The binder covered a surface of the target made of two helical stretches and the loops beside them, including a proline-rich segment near the N-terminus. The target was a YkgJ family cysteine cluster protein from Desulfobacterales, possibly just one domain of it.

Target sequence: MPRQCAGPPWHQRQCWQAANFSVRHIFEKHPDRLNLMVETAGHIRAGLEQLDWLYQDLCAKTCTFCPEPCCLSADVWFDLKDLLFLHAAGLALPVQNPKKHSQMPCAFLGPRGCVLARTNRPWICTWYLCATQKHRLTREDPVRLARIQNLTQQVKTLRATLENRFIALALEDKGQ

The starting design was a three-helix minibinder of 64 residues: QDEFYVTILFLMLEELARSLDSKDSKARRLKDRIEEFIEEAKKNPDEKKLEEAFKYFREEAEKL

The predicted pose of the binder on its target:
Amino acid sequence: MPRQCAGPPWHQRQCWQAANFSVRHIFEKHPDRLNLMVETAGHIRAGLEQLDWLYQDLCAKTCTFCPEPCCLSADVWFDLKDLLFLHAAGLALPVQNPKKHSQMPCAFLGPRGCVLARTNRPWICTWYLCATQKHRLTREDPVRLARIQNLTQQVKTLRATLENRFIALALEDKGQ
Amino acid sequence: QDEFYVTILFLMLEELARSLDSKDSKARRLKDRIEEFIEEAKKNPDEKKLEEAFKYFREEAEKL
Repeated sequence: MPRQCAGPPWHQRQCWQAANFSVRHIFEKHPDRLNLMVETAGHIRAGLEQLDWLYQDLCAKTCTFCPEPCCLSADVWFDLKDLLFLHAAGLALPVQNPKKHSQMPCAFLGPRGCVLARTNRPWICTWYLCATQKHRLTREDPVRLARIQNLTQQVKTLRATLENRFIALALEDKGQ
Repeated sequence: QDEFYVTILFLMLEELARSLDSKDSKARRLKDRIEEFIEEAKKNPDEKKLEEAFKYFREEAEKL
């Protein structure tokens, strides 16, 4: 019901379910217009996989020693662009948003770190590079830092493209 | 009214507000207006009002 779930999907499980069902509904109504969105999602996925490789071992060398690791201290959530990507890429949807309040750990933090594959994480968990990590890369591997930054910008642009195509579909359908 | 599109319109409005750079004073004011609209619209959601508001706010954001 809209009144029960009028709000961001990260507030409640019902809102998360309503958001995902609504996105799927739009996609199912327009199967012949999804090809470009699916293609864009494929490029996003490839970019995330390359970023995962570029981030290899960085967290082990920085977050292990951090007094306030982001999975323990930061708010994280899936946004609309994340939902669109997961649906268009055909990836598994988490049963709930990882929303975290204040001092609560992220729901997806396990004993060995995040239980989600890089492709399934909220974008904030990939684009954010903390000051410690940035400083370390600047000193030790500035080429790798530049590669991360360039690829992050490319993925950001693809995410915006995906959203703009979805908005056009949603507004055309409502005009009927 | 269609519950799927009401949900989608709220999601698009919230994403629009979140995308505005709070460092810019014009963008911050627009963000605040969108957030205020969302809070009021939750009380009695109206598909047509939500659609009109989204189109209006999106156009305003593009002028920045």

All structures were models, and all effects on binding were predicted from them, not measured. Each variant was built on, and compared with, the best design so far, here called the template.

The first variant was F10L+M12E. Binder Phe10 had rested on target Ala6, and Met12 on target Ile167 and Ala170. Predicted binding was much weaker. The binder docked differently, with Leu10 making no lasting contact and Glu12 against target Ile167 and Leu171. A charge on that nonpolar patch was probably costly, though Leu10 may have contributed.

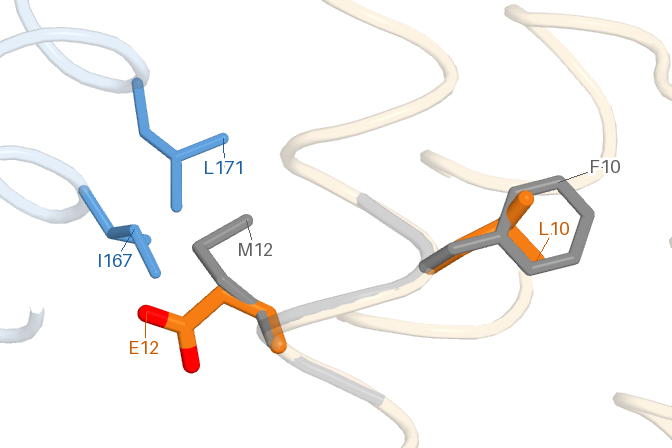
F10L+M12E near target Ile167 and Leu171, with the old binder overlaid on the new pose; old side chains are gray, new ones orange and target residues blue. The close-ups each come from a single predicted structure, whose polar contacts are dashed; only those that persist from model to model count as bonds in the text.

F4M+I8T changed binder Phe4, which lay against target Phe21, Ser22 and His25, and Ile8, which met target Ser22, Val23 and Phe166. The modelled interaction got stronger, and this became the template. Met4 kept Phe21 and His25, Thr8 kept only Phe166, and binder Met12 now reached Phe166 too. Less bulk may have let the first helix settle better.

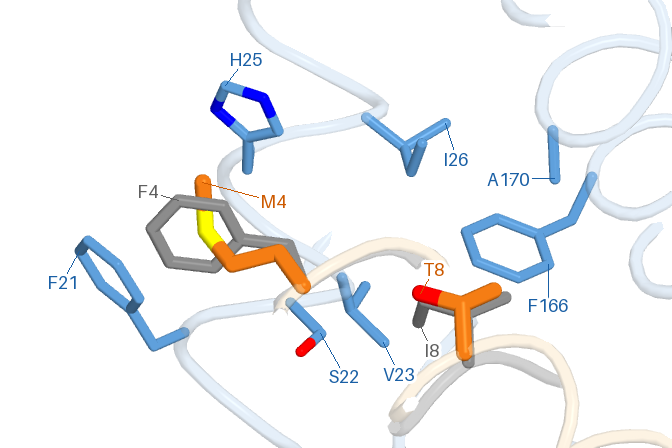
F4M+I8T with target Phe21, Ser22, Val23, His25 and Phe166.

In K42S+R58V, binder Lys42 had grazed target residues 4 to 6, while Arg58 had hydrogen-bonded to target Asn164 and leaned on Ile167. Predicted binding came out far weaker. The binder moved, Ser42 met target Pro8, and Val58 lost steady contact, presumably being too short and unable to replace the hydrogen bond.

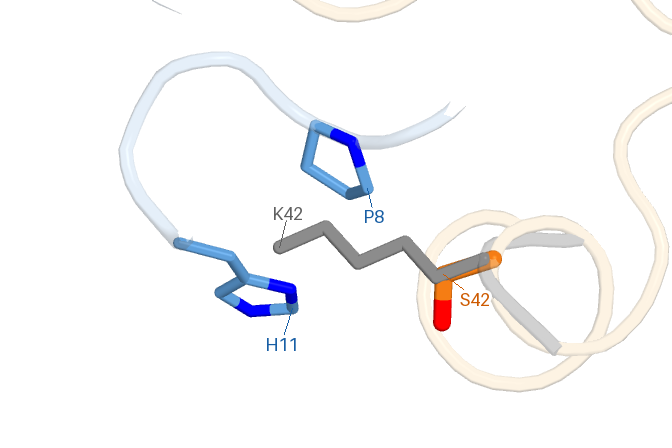
K42S with target Pro8 and His11, the old binder overlaid on the new pose.

E15R+K43N replaced binder Glu15, which formed a salt bridge with target Lys81 despite sitting near the acidic Asp79 and Glu163, and Lys43, which had no regular partner. The modelled interaction weakened greatly. No reliable binding mode emerged, but facing Lys81 with another positive charge was a plausible cause.

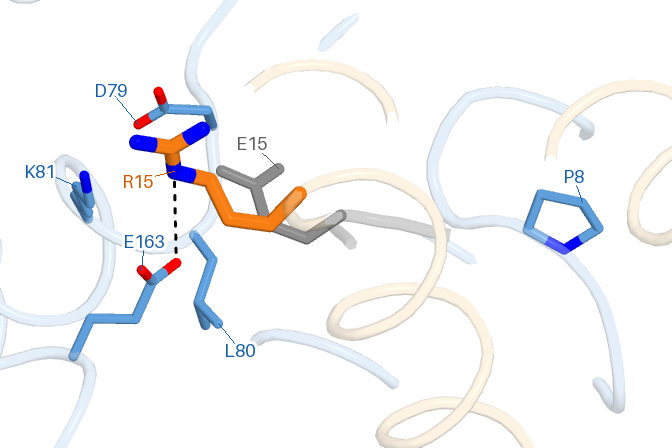
E15R with target Asp79, Leu80, Lys81 and Glu163.

K42A+E51L altered two light contacts, binder Lys42 at the target's N-terminal loop and Glu51 at target Leu171. The result was much weaker predicted binding. Ala42 met target Pro8 and Leu51 met target Lys174, while the displaced binder lost contacts from Leu11 and Met12. Position 42 may have needed a longer side chain.

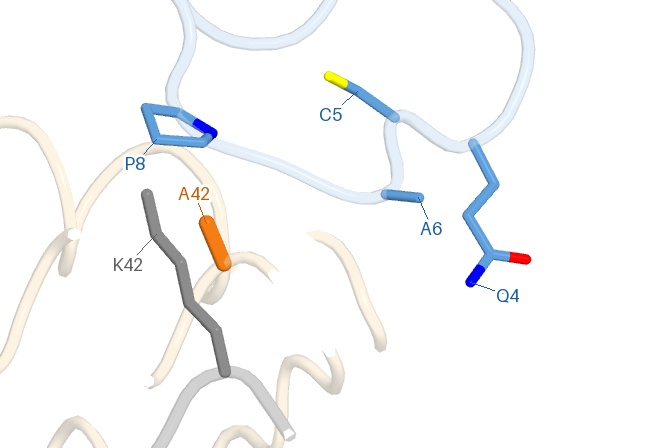
K42A with target Gln4, Cys5, Ala6 and Pro8.

Next came T8A+E47Q, where binder Thr8 had touched target Phe166 and Glu47 had only brushed target Lys174. Predicted binding was stronger, so both were carried forward. Ala8 kept Phe166 and gained a backbone hydrogen bond to target Ser22, while Gln47 had no steady partner. The binder adjusted its position, bringing its Tyr5 onto target His25 and Ile26. The small alanine probably allowed a closer approach.

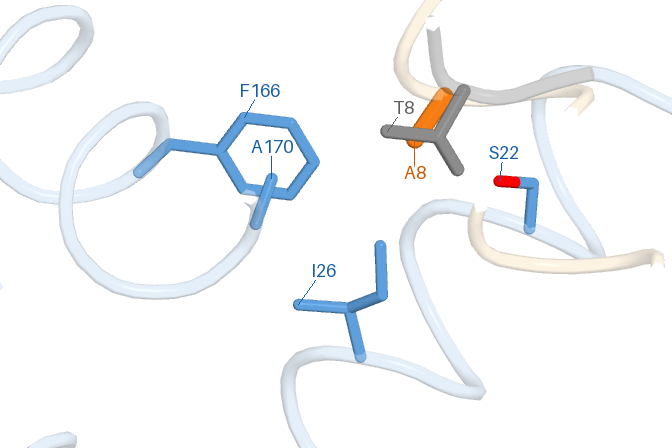
T8A with target Ser22, Ile26, Phe166 and Ala170.

A8M+E14R+K42N changed that alanine, along with binder Glu14, which lay on target Pro8, and Lys42, now hydrogen-bonded to the backbone of target Cys5. This made the modelled interaction far weaker. Met8 reached target Ser22, Val23 and Phe166 without the backbone hydrogen bond, Arg14 moved to target Trp10, and Asn42 lost touch. Binder Tyr5 also lost contacts, suggesting that bulk at position 8 had dislodged the helix.

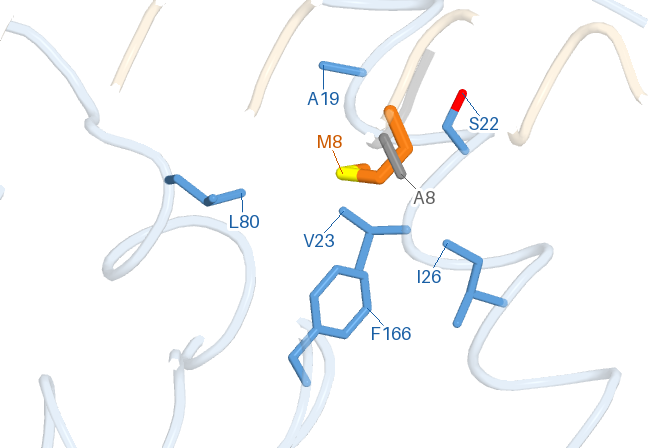
A8M with target Ser22, Val23 and Phe166.

E14H+E52D exchanged binder Glu14, beside target Pro8, and Glu52, which had no consistent contact. Predicted binding was essentially unchanged, and the template stayed. His14 hydrogen-bonded to the backbone of target Ala6 and touched Gly7, Pro8 and Trp10. Binder Glu15 lost its salt bridge, however, so gains and losses may have cancelled.

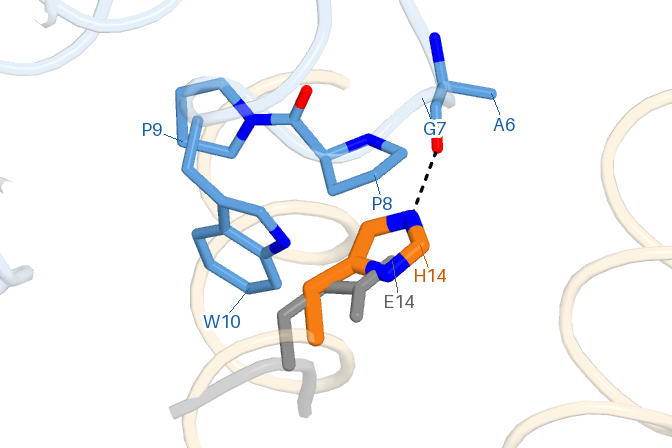
E14H with target Ala6, Gly7, Pro8 and Trp10.

In E3T+A8Y+R18E, binder Glu3 had skimmed target Met1, Ala8 had sat by target Ser22 and Phe166, and Arg18 had touched target Trp10 and paired with Asp79. Predicted binding fell sharply. The model could not place the binder with confidence. Crowding by Tyr8 and repulsion between Glu18 and Asp79 were both possible reasons.

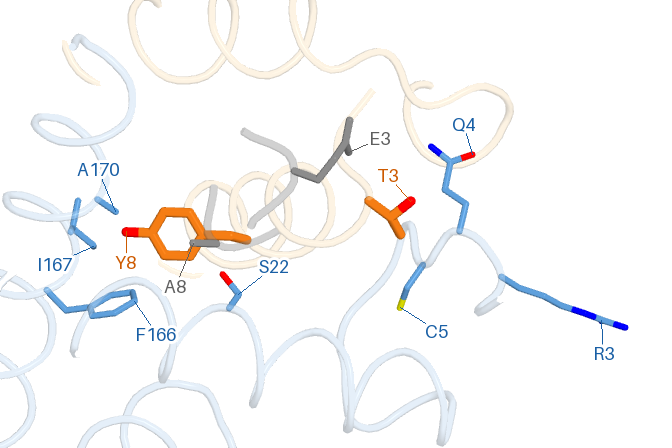
A8Y and E3T with target Arg3, Gln4, Ser22 and Phe166.

M4P+R18L+K42L replaced binder Met4, which met target Phe21, Ser22 and His25, together with Arg18 at target Trp10 and Asp79, and Lys42 at target Cys5. The modelled interaction grew stronger, giving a new template. Pro4 retained Phe21, His25 and a backbone hydrogen bond to Ser22, Leu18 lay on Trp10, and Leu42 on target Ala6. Proline is often tolerated in a helix's first turn, and the leucines suited their nonpolar partners. Removing Arg18 cost a salt bridge but also took a positive charge away from target Lys81. No substitution could be credited alone.

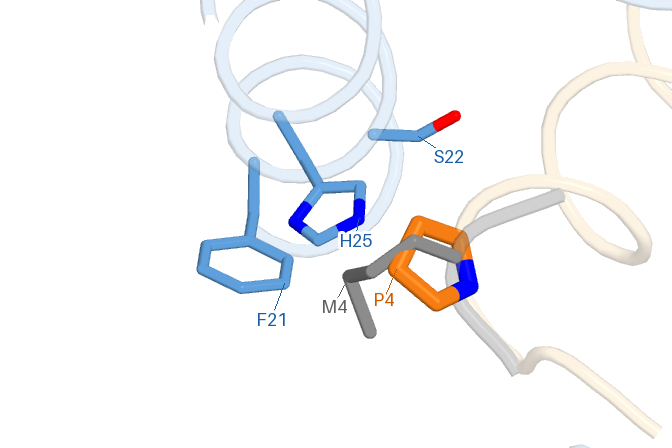
M4P with target Phe21, Ser22 and His25.

Y5W+E14D involved binder Tyr5, which touched target Ile26 and Ala170 and hydrogen-bonded to His30, and Glu14, still on target Pro8. Predicted binding was far weaker. Trp5 spread over more target surface and Asp14 moved to target Trp10, but the His30 bond and both backbone bonds to target Ser22 disappeared. The larger ring may have disturbed the seating of the helix.

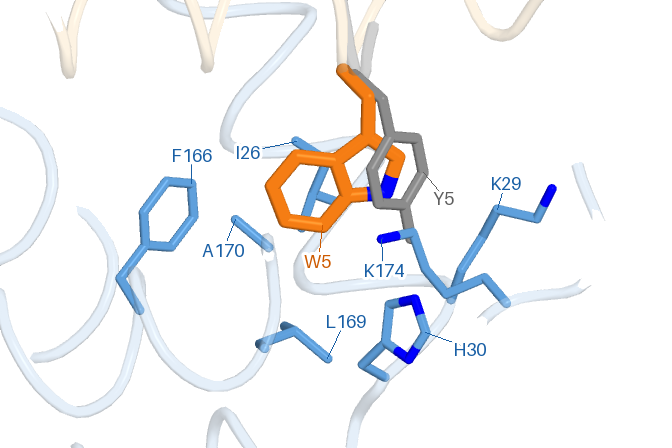
Y5W with target Ile26, His30, Phe166, Leu169, Ala170 and Lys174.

A8D+R58E put acids in place of binder Ala8, at target Ser22 and Phe166, and Arg58, at target Asn164 and Ile167. A much weaker modelled interaction followed, with no dependable pose. Asp8 would probably have been buried without a counter-charge, and Glu58 could not have donated arginine's hydrogen bond.

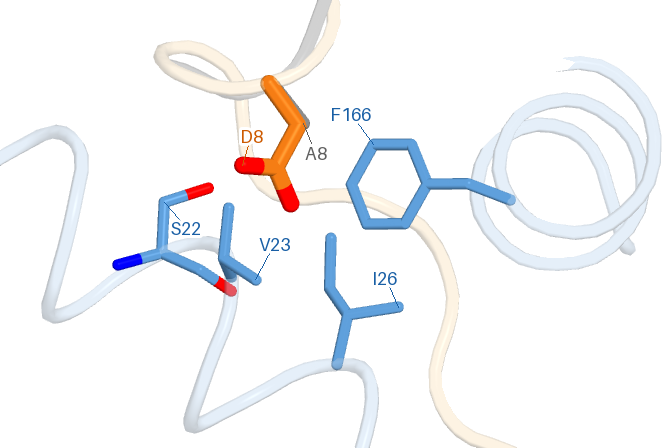
A8D with target Ser22, Val23, Ile26 and Phe166, the variant overlaid on the template's pose.

In E15K+P45S, binder Glu15 had held its salt bridge to target Lys81 plus hydrogen bonds to the backbone of Leu80 and Lys81, while Pro45 had just grazed target Arg3. Predicted binding weakened greatly. Lys15 paired with target Glu163 but sat near the like-charged Lys81, and Ser45 had no steady contact. The new ion pair apparently could not replace the glutamate's network.

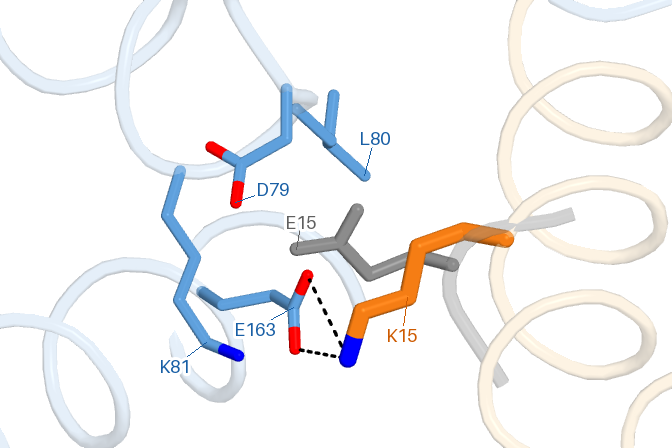
E15K with target Asp79, Leu80, Lys81 and Glu163.

P4A+L9I changed binder Pro4, at target Phe21, Ser22 and His25, and Leu9, marginally touching target Leu171. The modelled interaction held about level, and the template was kept. Ala4 lost Phe21 but preserved His25 and the backbone bond to Ser22, while Ile9 remained peripheral. Proline itself seemed dispensable.

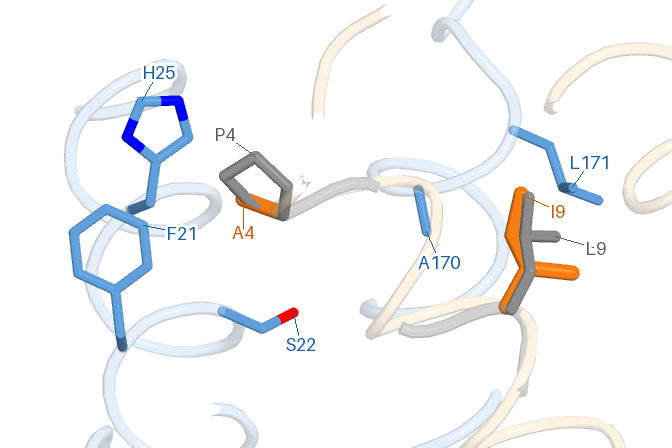
P4A+L9I with target Phe21, Ser22, His25, Ala170 and Leu171.

A8E+L11Q replaced binder Ala8, by target Ser22 and Phe166, and Leu11, nestled among target Pro9, Ala19 and Leu80. Binding was predicted to be much weaker. No convincing complex formed, likely because polar groups had entered the nonpolar center of the interface.

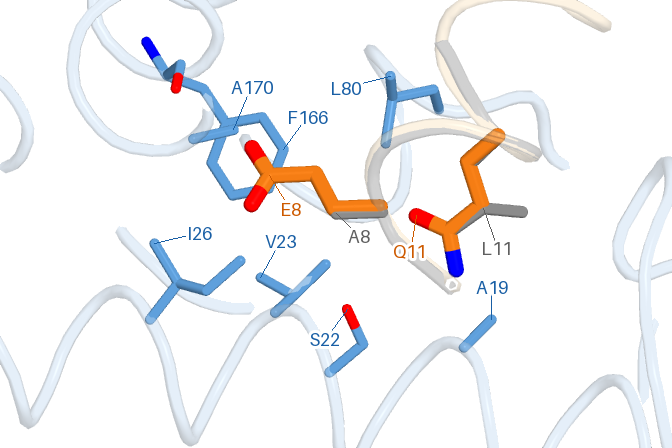
A8E+L11Q with target Ala19, Ser22, Leu80 and Phe166, the variant overlaid on the template's pose.

With T7A+F10M, binder Thr7 had touched target Ser22, and Phe10 had brushed target Ala6. The modelled interaction became far weaker. Ala7 met target Ala18 and Ala19, Met10 made no stable contact, and binder Tyr5 lost its bond to target His30. These modest changes did not readily explain so large a drop.

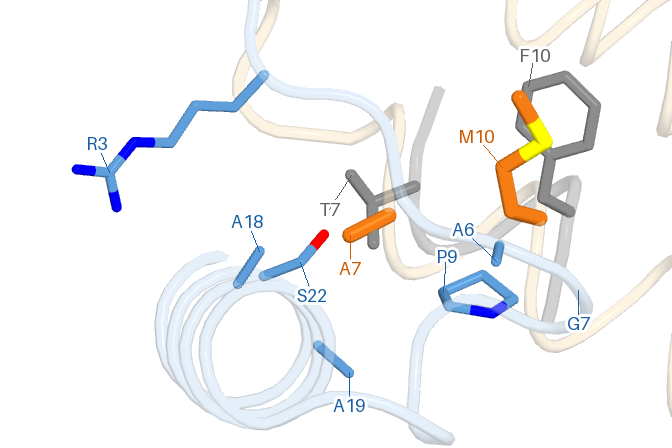
T7A+F10M with target Ala6, Ala18, Ala19 and Ser22.

A8Y+L42A+K48N changed binder Ala8 at target Ser22 and Phe166, Leu42 at target Ala6, and Lys48, which had no regular partner. Predicted binding was much weaker. Tyr8 touched a broad patch, including target Val23, Ile26 and Leu80, but the binder shifted, Ala42 moved to target Pro8, and the bond from binder Tyr5 to target His30 was lost. The extra contacts probably came at the expense of overall fit.

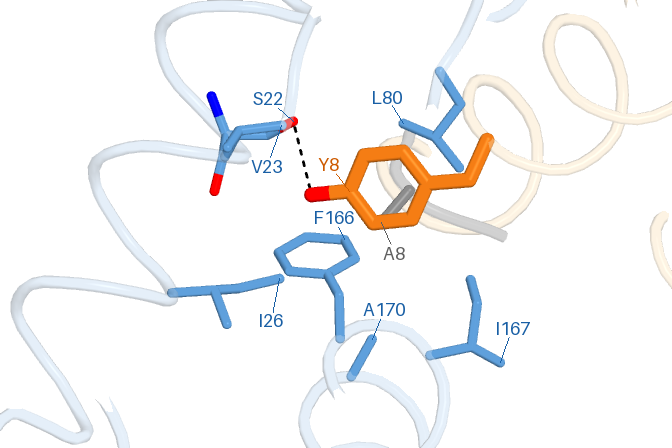
A8Y with target Ser22, Val23, Ile26, Leu80 and Phe166.

The best design overall was the template produced by M4P+R18L+K42L. It differed from the start by F4P+I8A+R18L+K42L+E47Q, with a confidently modelled interface and far stronger predicted binding.

Final sequence: QDEPYVTALFLMLEELALSLDSKDSKARRLKDRIEEFIEEALKNPDQKKLEEAFKYFREEAEKL

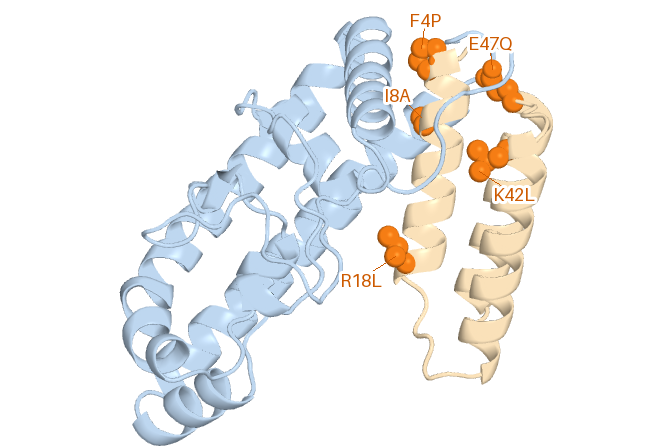
The final complex, with the target pale blue, the binder pale orange and side chains that differ from the start as orange spheres.

Substitutions always came in groups, so the preferences at single positions were inferences. The predictions favored a first helix seated closely against target Ser22, with proline or alanine at binder position 4 and alanine at position 8. Around these, they favored Tyr5 reaching target His30, and nonpolar Leu11 and Met12 covering the target's Leu80 and Phe166 to Leu171 patches. They also favored binder Glu15 facing target Lys81, Arg58 reaching target Asn164, and leucines at 18 and 42 against target Trp10 and Ala6. Binder Thr7 and Phe10 seemed worth keeping, for less clear reasons.

On the binder, the predictions argued against bulky or acidic residues at 8, tryptophan at 5, polar or charged residues at 11 and 12, a positive charge at 15, and short side chains at 42. A side chain that touched more of the target often came with a poorer predicted fit for the rest of the helix.